The target is a MAE-28990/MAE-18760-like HEPN domain-containing protein from Hyphomonadaceae.

Target sequence: MPWVSRPPSPETQVEIDNFNTFRGGFLSSFAQIEFTIGRLLARLNDTPPFKGALESVKFRFESRVDAFENFFSTRAELVDLKEEAEYLCSKIRTTYDLRNFLAHGIVRFDVDTGIFTIRRILPAASDPWREIQIEILSEAVNSHLSEMSLFCQRFMYFAREINDEYQLQF

Starting nanobody, numbered sequentially along the chain: QVQLVESGGGLVRTGGSLRLSCAASGSSSYRLDMKWYRQAPGLQREWIATITRKGNPFYASSVEGRFTGSRENEETVYLYLNNLEPEDTAVYYCEVRNFAEAKSYWGQGTQVTVSS

Folding the sequences together gives this model.
């Protein structure tokens, strides 16, 4: 629930509700991508001709994205999909930043400006309590959700192509 | 944008054979999965075969052993229908999916009619 500086009008409450819907939809879509990457890695590693190709467990999400992309740059069976994989993985990496704000940040809405400010702690060597923030205009909220939804669909279509080719049952 | 055209349908007797083809055209730079479906009157459209980008075929159990799919090239796949039965009477469709658009494209269909 975004914190507001004063009790919202009915119109402002609609904007807050739209933000909460966006936050939930965005995180759900990202979770779908995250889960699917993990399953694809596991299934590729278990399925000829890729069996055993994943040398180690990837605990961090960024490392799983790197390992996933690497299949498409190094495996002859998948290199024809390299350009799309690079696009998807690049987009996932830039999208992950916003996901971390939505998952871990506190949200404040300024009723006078129509701006949602999301702040979170991201430690740095010189400042272990460093705060970082982003701003989202209330009128851009639906656009952000739509973009994420379309991206998730594009990723899932790509994942299904690989699943069909190698019968991964992901 | 992708356009699909199915052909090769017709009237054939029980036990007969047909070859269907599906030709794709458009601006796609990828060889994509091409899937075959059929729809009999009053029934839901049924998946029957997939021919993957690498040319690997996969079949629904209802047609496995009788139907054979193959990929001629990036744009064209075939479906060989053998040992046809009246229950195979349907409009046969092909589908291709476009990653970038997250969208499926369908052809107009080709009628297969199997007489006893």
């Amino acid at each position: 629930m975004p914190w507001v500086s004063r009790p919202p009008s009915p119109e402002t409450q609609v904007e807050i509700d739209n933000f909460n819907t966006f936050r939930g939809g965005f995180l759900s879509s990202f979770a779908q991508i995250e889960f699917t990457i993990g399953r694809l890695l596991a299934r590729l590693n278990d399925t000829p001709p890729f069996k055993g190709a994943l040398e180690s467990v990837k605990f961090r999400f960024e490392s799983r994205v790197d390992a996933f992309e690497n299949f498409f740059s190094t495996r002859a069976e998948l290199v024809d999909l390299k350009e799309e994989a690079e696009y998807l993985c690049s987009k996932i990496r830039t999208t992950y930043d916003l996901r971390n704000f939505l998952a871990h940040g506190i949200v404040r809405f300024d009723v006078d400006t129509g701006i949602f400010t999301i702040r979170r702690i991201l430690p740095a060597a010189s400042d272990p309590w460093r705060e970082i923030q982003i701003e989202i205009l209330s009128e851009a909220v639906n656009s952000h959700l739509s973009e994420m939804s379309l991206f998730c669909q594009r990723f899932m279509y790509f994942a299904r192509e690989i699943n069909d080719e190698y019968q991964l049952q992901f | 944008q992708v356009q699909l055209v199915e052909s090769g349908g017709g009237l054939v007797r029980t036990g007969g054979s047909l070859r269907l083809s599906c030709a794709a055209s458009g601006s796609s730079s990828y060889r994509l999965d091409m899937k075959w479906y059929r729809q009999a009157p009053g029934l839901q459209r049924e998946w029957i075969a997939t021919i993957t980008r690498k040319g690997n075929p996969f079949y629904a159990s209802s047609v496995e052993g009788r139907f054979t799919g193959s990929r001629e090239n990036e744009e064209t796949v075939y479906l060989y229908l053998n040992n046809l039965e009246p229950e195979d009477t349907a409009v046969y469709y092909c589908e291709v999916r476009n990653f970038a658009e997250a969208k499926s494209y369908w052809g107009q269909g080709t009628q297969v009619t199997v007489s006893s």

All structures and outcomes described here are computed predictions, not experimental measurements.

## Design 1

T52R+R53N+A100W is predicted to be highly unfavorable for binding relative to the starting nanobody, the first incumbent. In the original CDR2, Thr52 hydrogen-bonds to target Glu165, and Arg53 forms salt bridges with target Asp80 and Glu165. Ala100 in CDR3 only grazes target Arg154. Losing the bridges may matter, but the variant cannot be placed reliably.

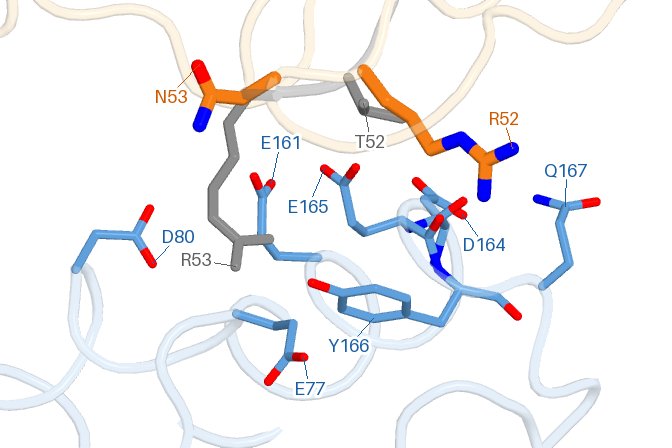
R53N and T52R overlaid on the earlier pose, with old side chains gray, new ones orange, and target residues including Asp80 and Glu165 blue. Here and below, any dashes link polar atoms that lie close in one sampled model; the text follows the consensus of the predictions, so the two can differ.

## Design 2

Carrying D33V+T52G+F99Y, the binder is expected to attach far less firmly. Valine removes a CDR1 negative charge near target Glu161, Asp164 and Glu165, but glycine deletes the Thr52 hydroxyl. Tyrosine adds a polar group where binder Phe99 nestles against target Leu81, Tyr157 and Phe158. The new pose is uncertain, and these effects cannot be separated.

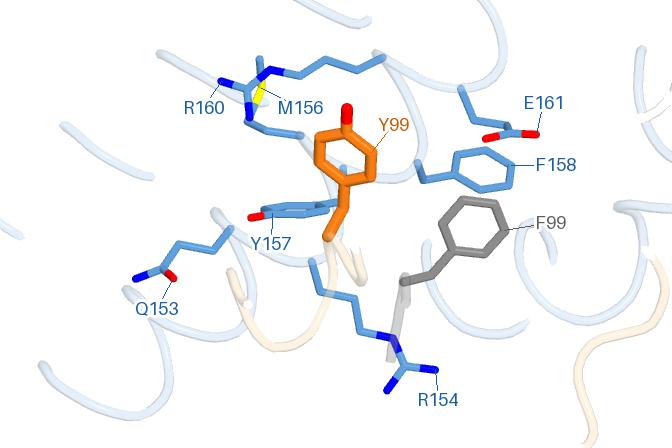
F99Y overlaid on the earlier pose, near target Tyr157, Phe158 and Glu161.

## Design 3

T52G+R97S+F99Y in the binder greatly weakens predicted binding. Two of these mutations recur from design 2, while the third shortens binder Arg97, which rests on target Tyr157. Poorer CDR3 packing is plausible, though no dependable pose confirms it.

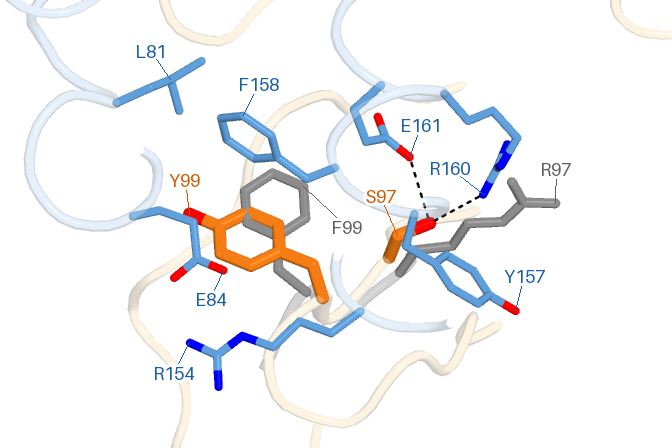
F99Y and R97S beside target Leu81, Tyr157 and Phe158.

## Design 4

The computed affinity conferred by K54R+K103Q trails that of the incumbent. Binder Arg54 keeps the lysine's contacts with target Glu165 but loses its salt bridge to Asp80. Binder residue 103 skims target Tyr157 either way. The lost bridge may outweigh a new one between binder Arg97 and target Asp164.

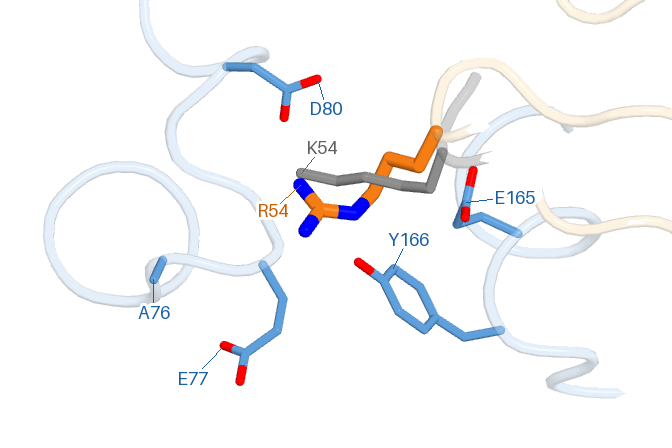
K54R with target Asp80 and Glu165.

## Design 5

With T52K+K54R, the binder is now predicted to bind much less readily. The mutations replace two CDR2 residues that hydrogen-bond to target Glu165, and no reliable pose emerges. Extra positive charge near target acids is apparently insufficient in this background.

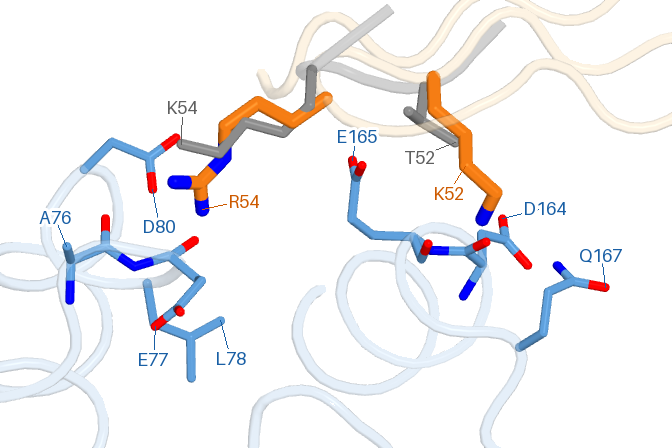
K54R and T52K overlaid on the earlier pose, near target Glu77, Asp80 and Glu165.

## Design 6

T52D+R97G+F99V is modelled as strongly unfavorable for binding. The new contacts are unresolved, but binder Asp52 would bring a like charge toward target Glu165, while Gly97 and Val99 would remove much of the CDR3 surface covering target Tyr157.

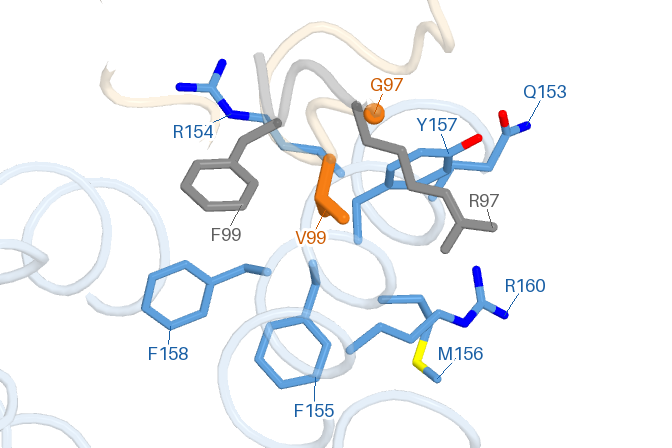
F99V and R97G overlaid on the earlier pose, near target Tyr157 and Phe158.

## Design 7

Carrying R53H+F58W+F99L, the binder is predicted to attach far less firmly. Mostly neutral histidine is a poor substitute for the salt-bridging Arg53 of CDR2. Tryptophan enlarges the ring lying against target Gln167, and leucine removes the aromatic partner of target Tyr157 and Phe158. Without a trustworthy pose, each remains only a possible cause.

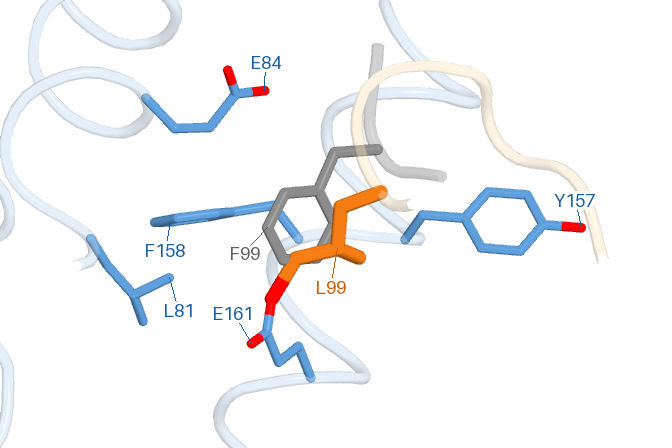
F99L among target Leu81, Tyr157 and Phe158.

## Design 8

R31N+D33R+T52K in the binder strengthens predicted binding, making this design the incumbent. Where binder Asp33 faced like charges, Arg33 forms salt bridges with target Asp80, Glu161 and Glu165. Binder Lys52 replaces the threonine's hydrogen bond to Glu165 with a salt bridge, and both new basic residues hydrogen-bond to the target Glu77 backbone. Binder Asn31 has no persistent contact, whereas Arg31 brushed target Glu161.

The pose shifts: binder Lys35 switches from target Asp164 to Glu161, and binder Arg53 trades its bond to Glu77 and bridge to Asp80 for a backbone hydrogen bond to Asp80. Since T52K also appears in design 5, its value may depend on the charge reversal at position 33, although neither mutation is tested alone.

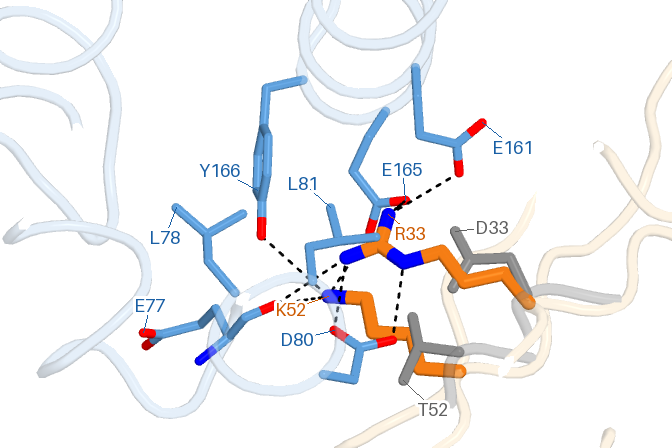
D33R and T52K near target Glu77, Asp80, Glu161 and Glu165, with the old binder overlaid on the new pose.

## Design 9

The predicted affinity conferred by F58K+K103Q exceeds that of the incumbent, and both mutations are retained. Binder Lys58 lies against target Glu165 as the phenylalanine did, but adds a hydrogen bond to its backbone. Binder residue 103 goes from a glancing contact with target Tyr157 to a hydrogen bond through its own backbone, while binder Arg53 loses its backbone bond to target Asp80. K103Q makes no such bond in design 4, so its effect seems to depend on context, and lysine plausibly suits this acidic surface better than a nonpolar ring.

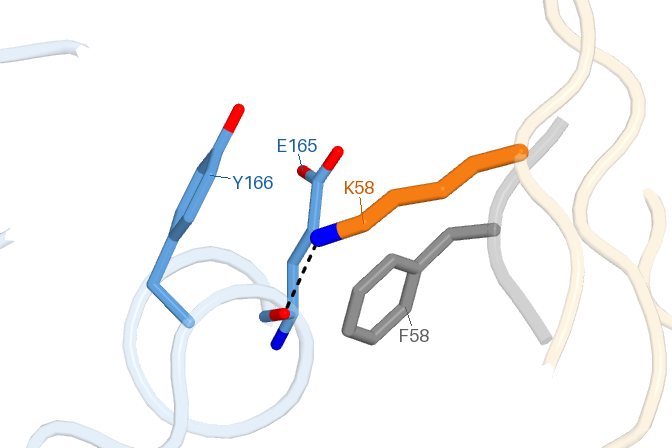
F58K beside target Glu165 and Tyr166.

## Design 10

With R33W+K52L+S104L, the binder is now expected to bind far less readily. Binder Trp33 still lies against target Leu81 and Glu161 but cannot reproduce the arginine's salt bridges. Leu52 gives up the bonds to target Glu77 and Glu165, and Leu104 loses the serine's hydrogen bonds to target Tyr157. Binder Lys58 also leaves Glu165. Hydrophobic bulk and new CDR2 backbone bonds to target Asp80 apparently cannot compensate.

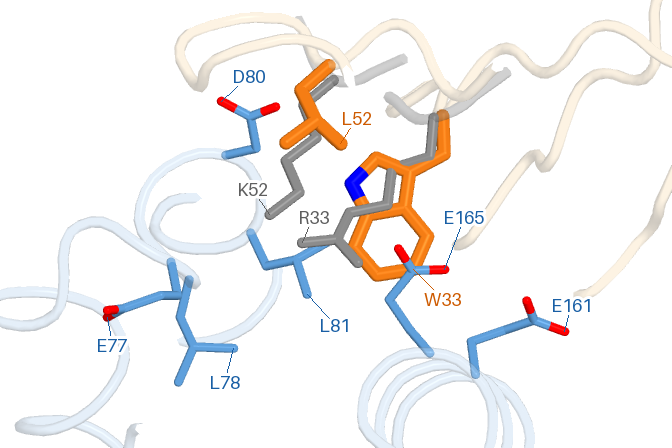
R33W and K52L with target Glu77, Asp80, Leu81 and Glu165.

## Design 11

K35V+A102W is computed to be highly unfavorable for binding. Valine cannot keep the salt bridge from binder Lys35 to target Glu161, and tryptophan may be too large where binder Ala102 meets target Tyr157. The variant's placement is uncertain, and either mutation could be responsible.

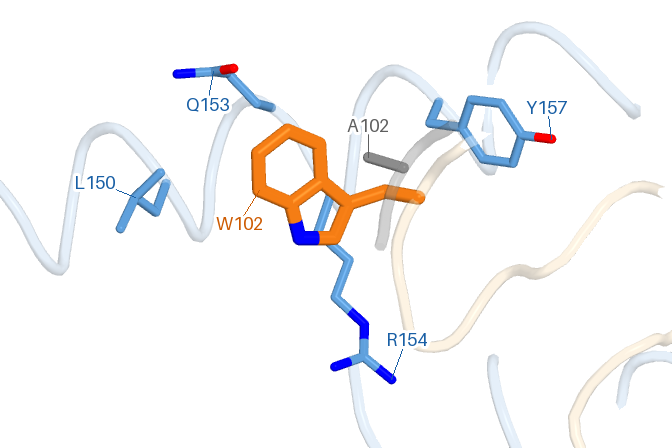
A102W near target Gln153, Arg154 and Tyr157.

## Design 12

Carrying L32F+R33Y+R97N, the binder is predicted to attach much less firmly. Binder residue 32 remains peripheral, while Tyr33 retains only the packing against target Leu81. Binder Asn97 hydrogen-bonds to target Tyr157 but lacks the bridges that the incumbent's Arg97 makes to Glu161 and Asp164. Binder Lys52 also releases target Glu77. Removing both arginines probably costs more than is recovered elsewhere, including a new bridge from binder Lys58 to target Glu165.

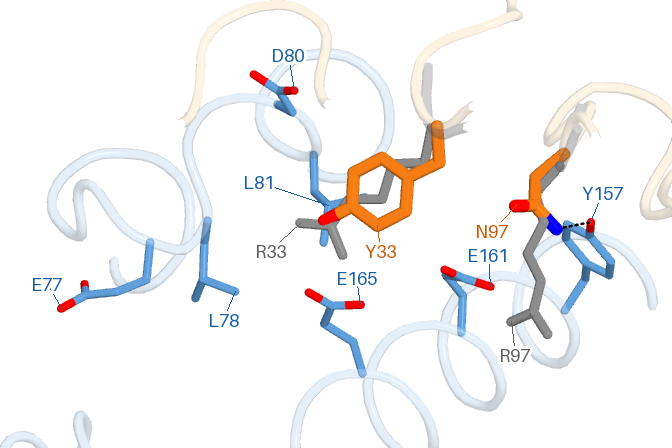
R33Y and R97N with target Leu81, Tyr157 and Glu161.

## Design 13

S28T+K54R+A102V in the binder strengthens modelled binding, and the design becomes the incumbent. Binder Lys54 only rested against target Asp80, whereas Arg54 adds a salt bridge to target Glu83 and a hydrogen bond to the Val79 backbone. Binder Val102 extends the alanine's packing from target Tyr157 to Gln153 and Arg154, although binder Ser104 loses a hydrogen bond to Tyr157. Position 28 makes no lasting contact before or after.

K54R also occurs in designs 4 and 5, so the pose adopted in design 8 may be what brings Glu83 within reach. Its contribution cannot be separated from that of the valine.

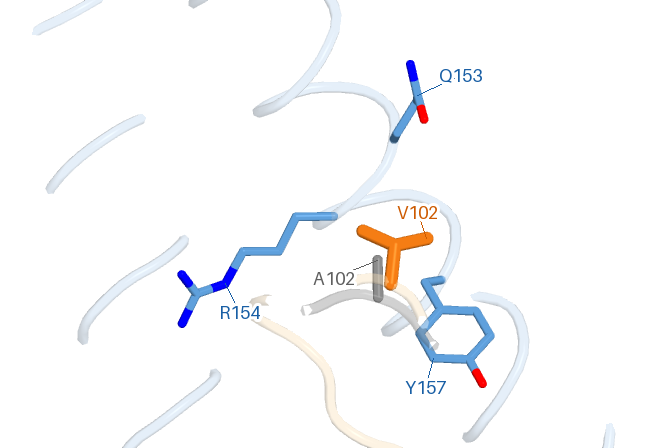
A102V beside target Gln153, Arg154 and Tyr157.

## Design 14

The expected affinity conferred by R33Y+A100G falls far below that of the incumbent. Binder Ala100 scarcely reaches target Arg154, whereas Arg33 bridges target Asp80, Glu161 and Glu165. No pose is well defined, but losing the arginine is the likelier cause, in keeping with designs 10 and 12. Glycine may also loosen CDR3.

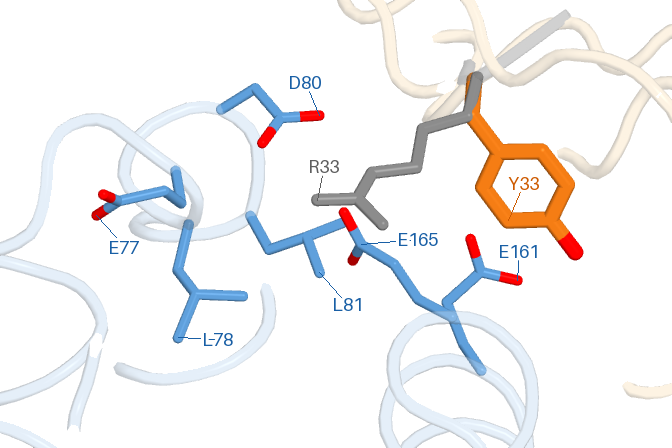
R33Y overlaid on the earlier pose, near target Asp80, Glu161 and Glu165.

## Design 15

With N31R+R33S+Q103L, the binder is now predicted to bind far less readily. Binder Asn31 is marginal to the interface, and Gln103 bonds to target Tyr157 through its backbone, so suspicion again falls on position 33, where serine has neither charge nor reach. Restoring Arg31 apparently cannot compensate, though the new contacts are unresolved.

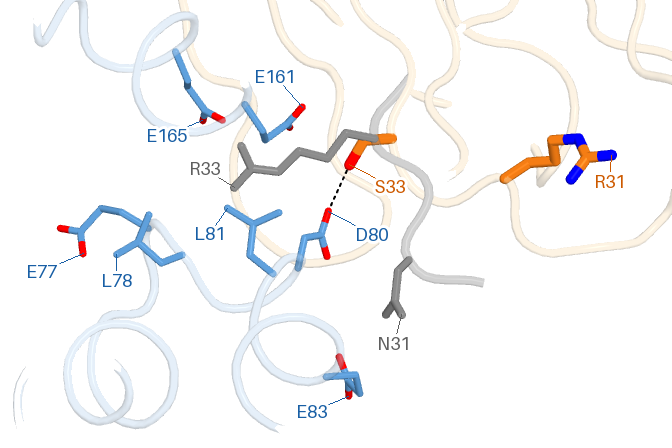
R33S and N31R near target Asp80, Glu83, Glu161 and Glu165.

## What the target favors

Design 13 is the best overall, with predicted binding far stronger than that of the starting nanobody. It carries S28T+R31N+D33R+T52K+K54R+F58K+A102V+K103Q.

Final sequence: QVQLVESGGGLVRTGGSLRLSCAASGSTSYNLRMKWYRQAPGLQREWIATIKRRGNPKYASSVEGRFTGSRENEETVYLYLNNLEPEDTAVYYCEVRNFAEVQSYWGQGTQVTVSS

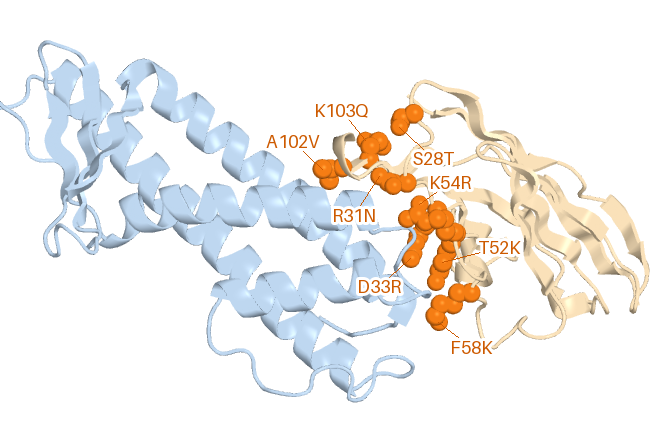
The final complex, with the target pale blue, the binder pale orange and the mutated side chains shown as orange spheres.

The predictions favor long, positively charged side chains placed against the target's acidic surface. Binder Arg33 appears central, bridging target Asp80, Glu161 and Glu165. Around it, binder Lys35 pairs with target Glu161, Lys52 with Glu165, Arg54 with Glu83, and Arg97 with Glu161 and Asp164, while Lys58 bonds to the Glu165 backbone. Lys52 and Arg54 appear in improved designs only alongside Arg33.

In CDR3, the predictions favor close packing around target Tyr157. The aromatic Phe99 also covers target Leu81 and Phe158, the compact Val102 reaches target Gln153 and Arg154, and Gln103 and Ser104 supply backbone hydrogen bonds.

They argue against an acidic or neutral residue at binder position 33, removing the charges at 35, 52 or 97, replacing Phe99, and placing tryptophan at 102. Because every design combines mutations, these preferences remain inferences.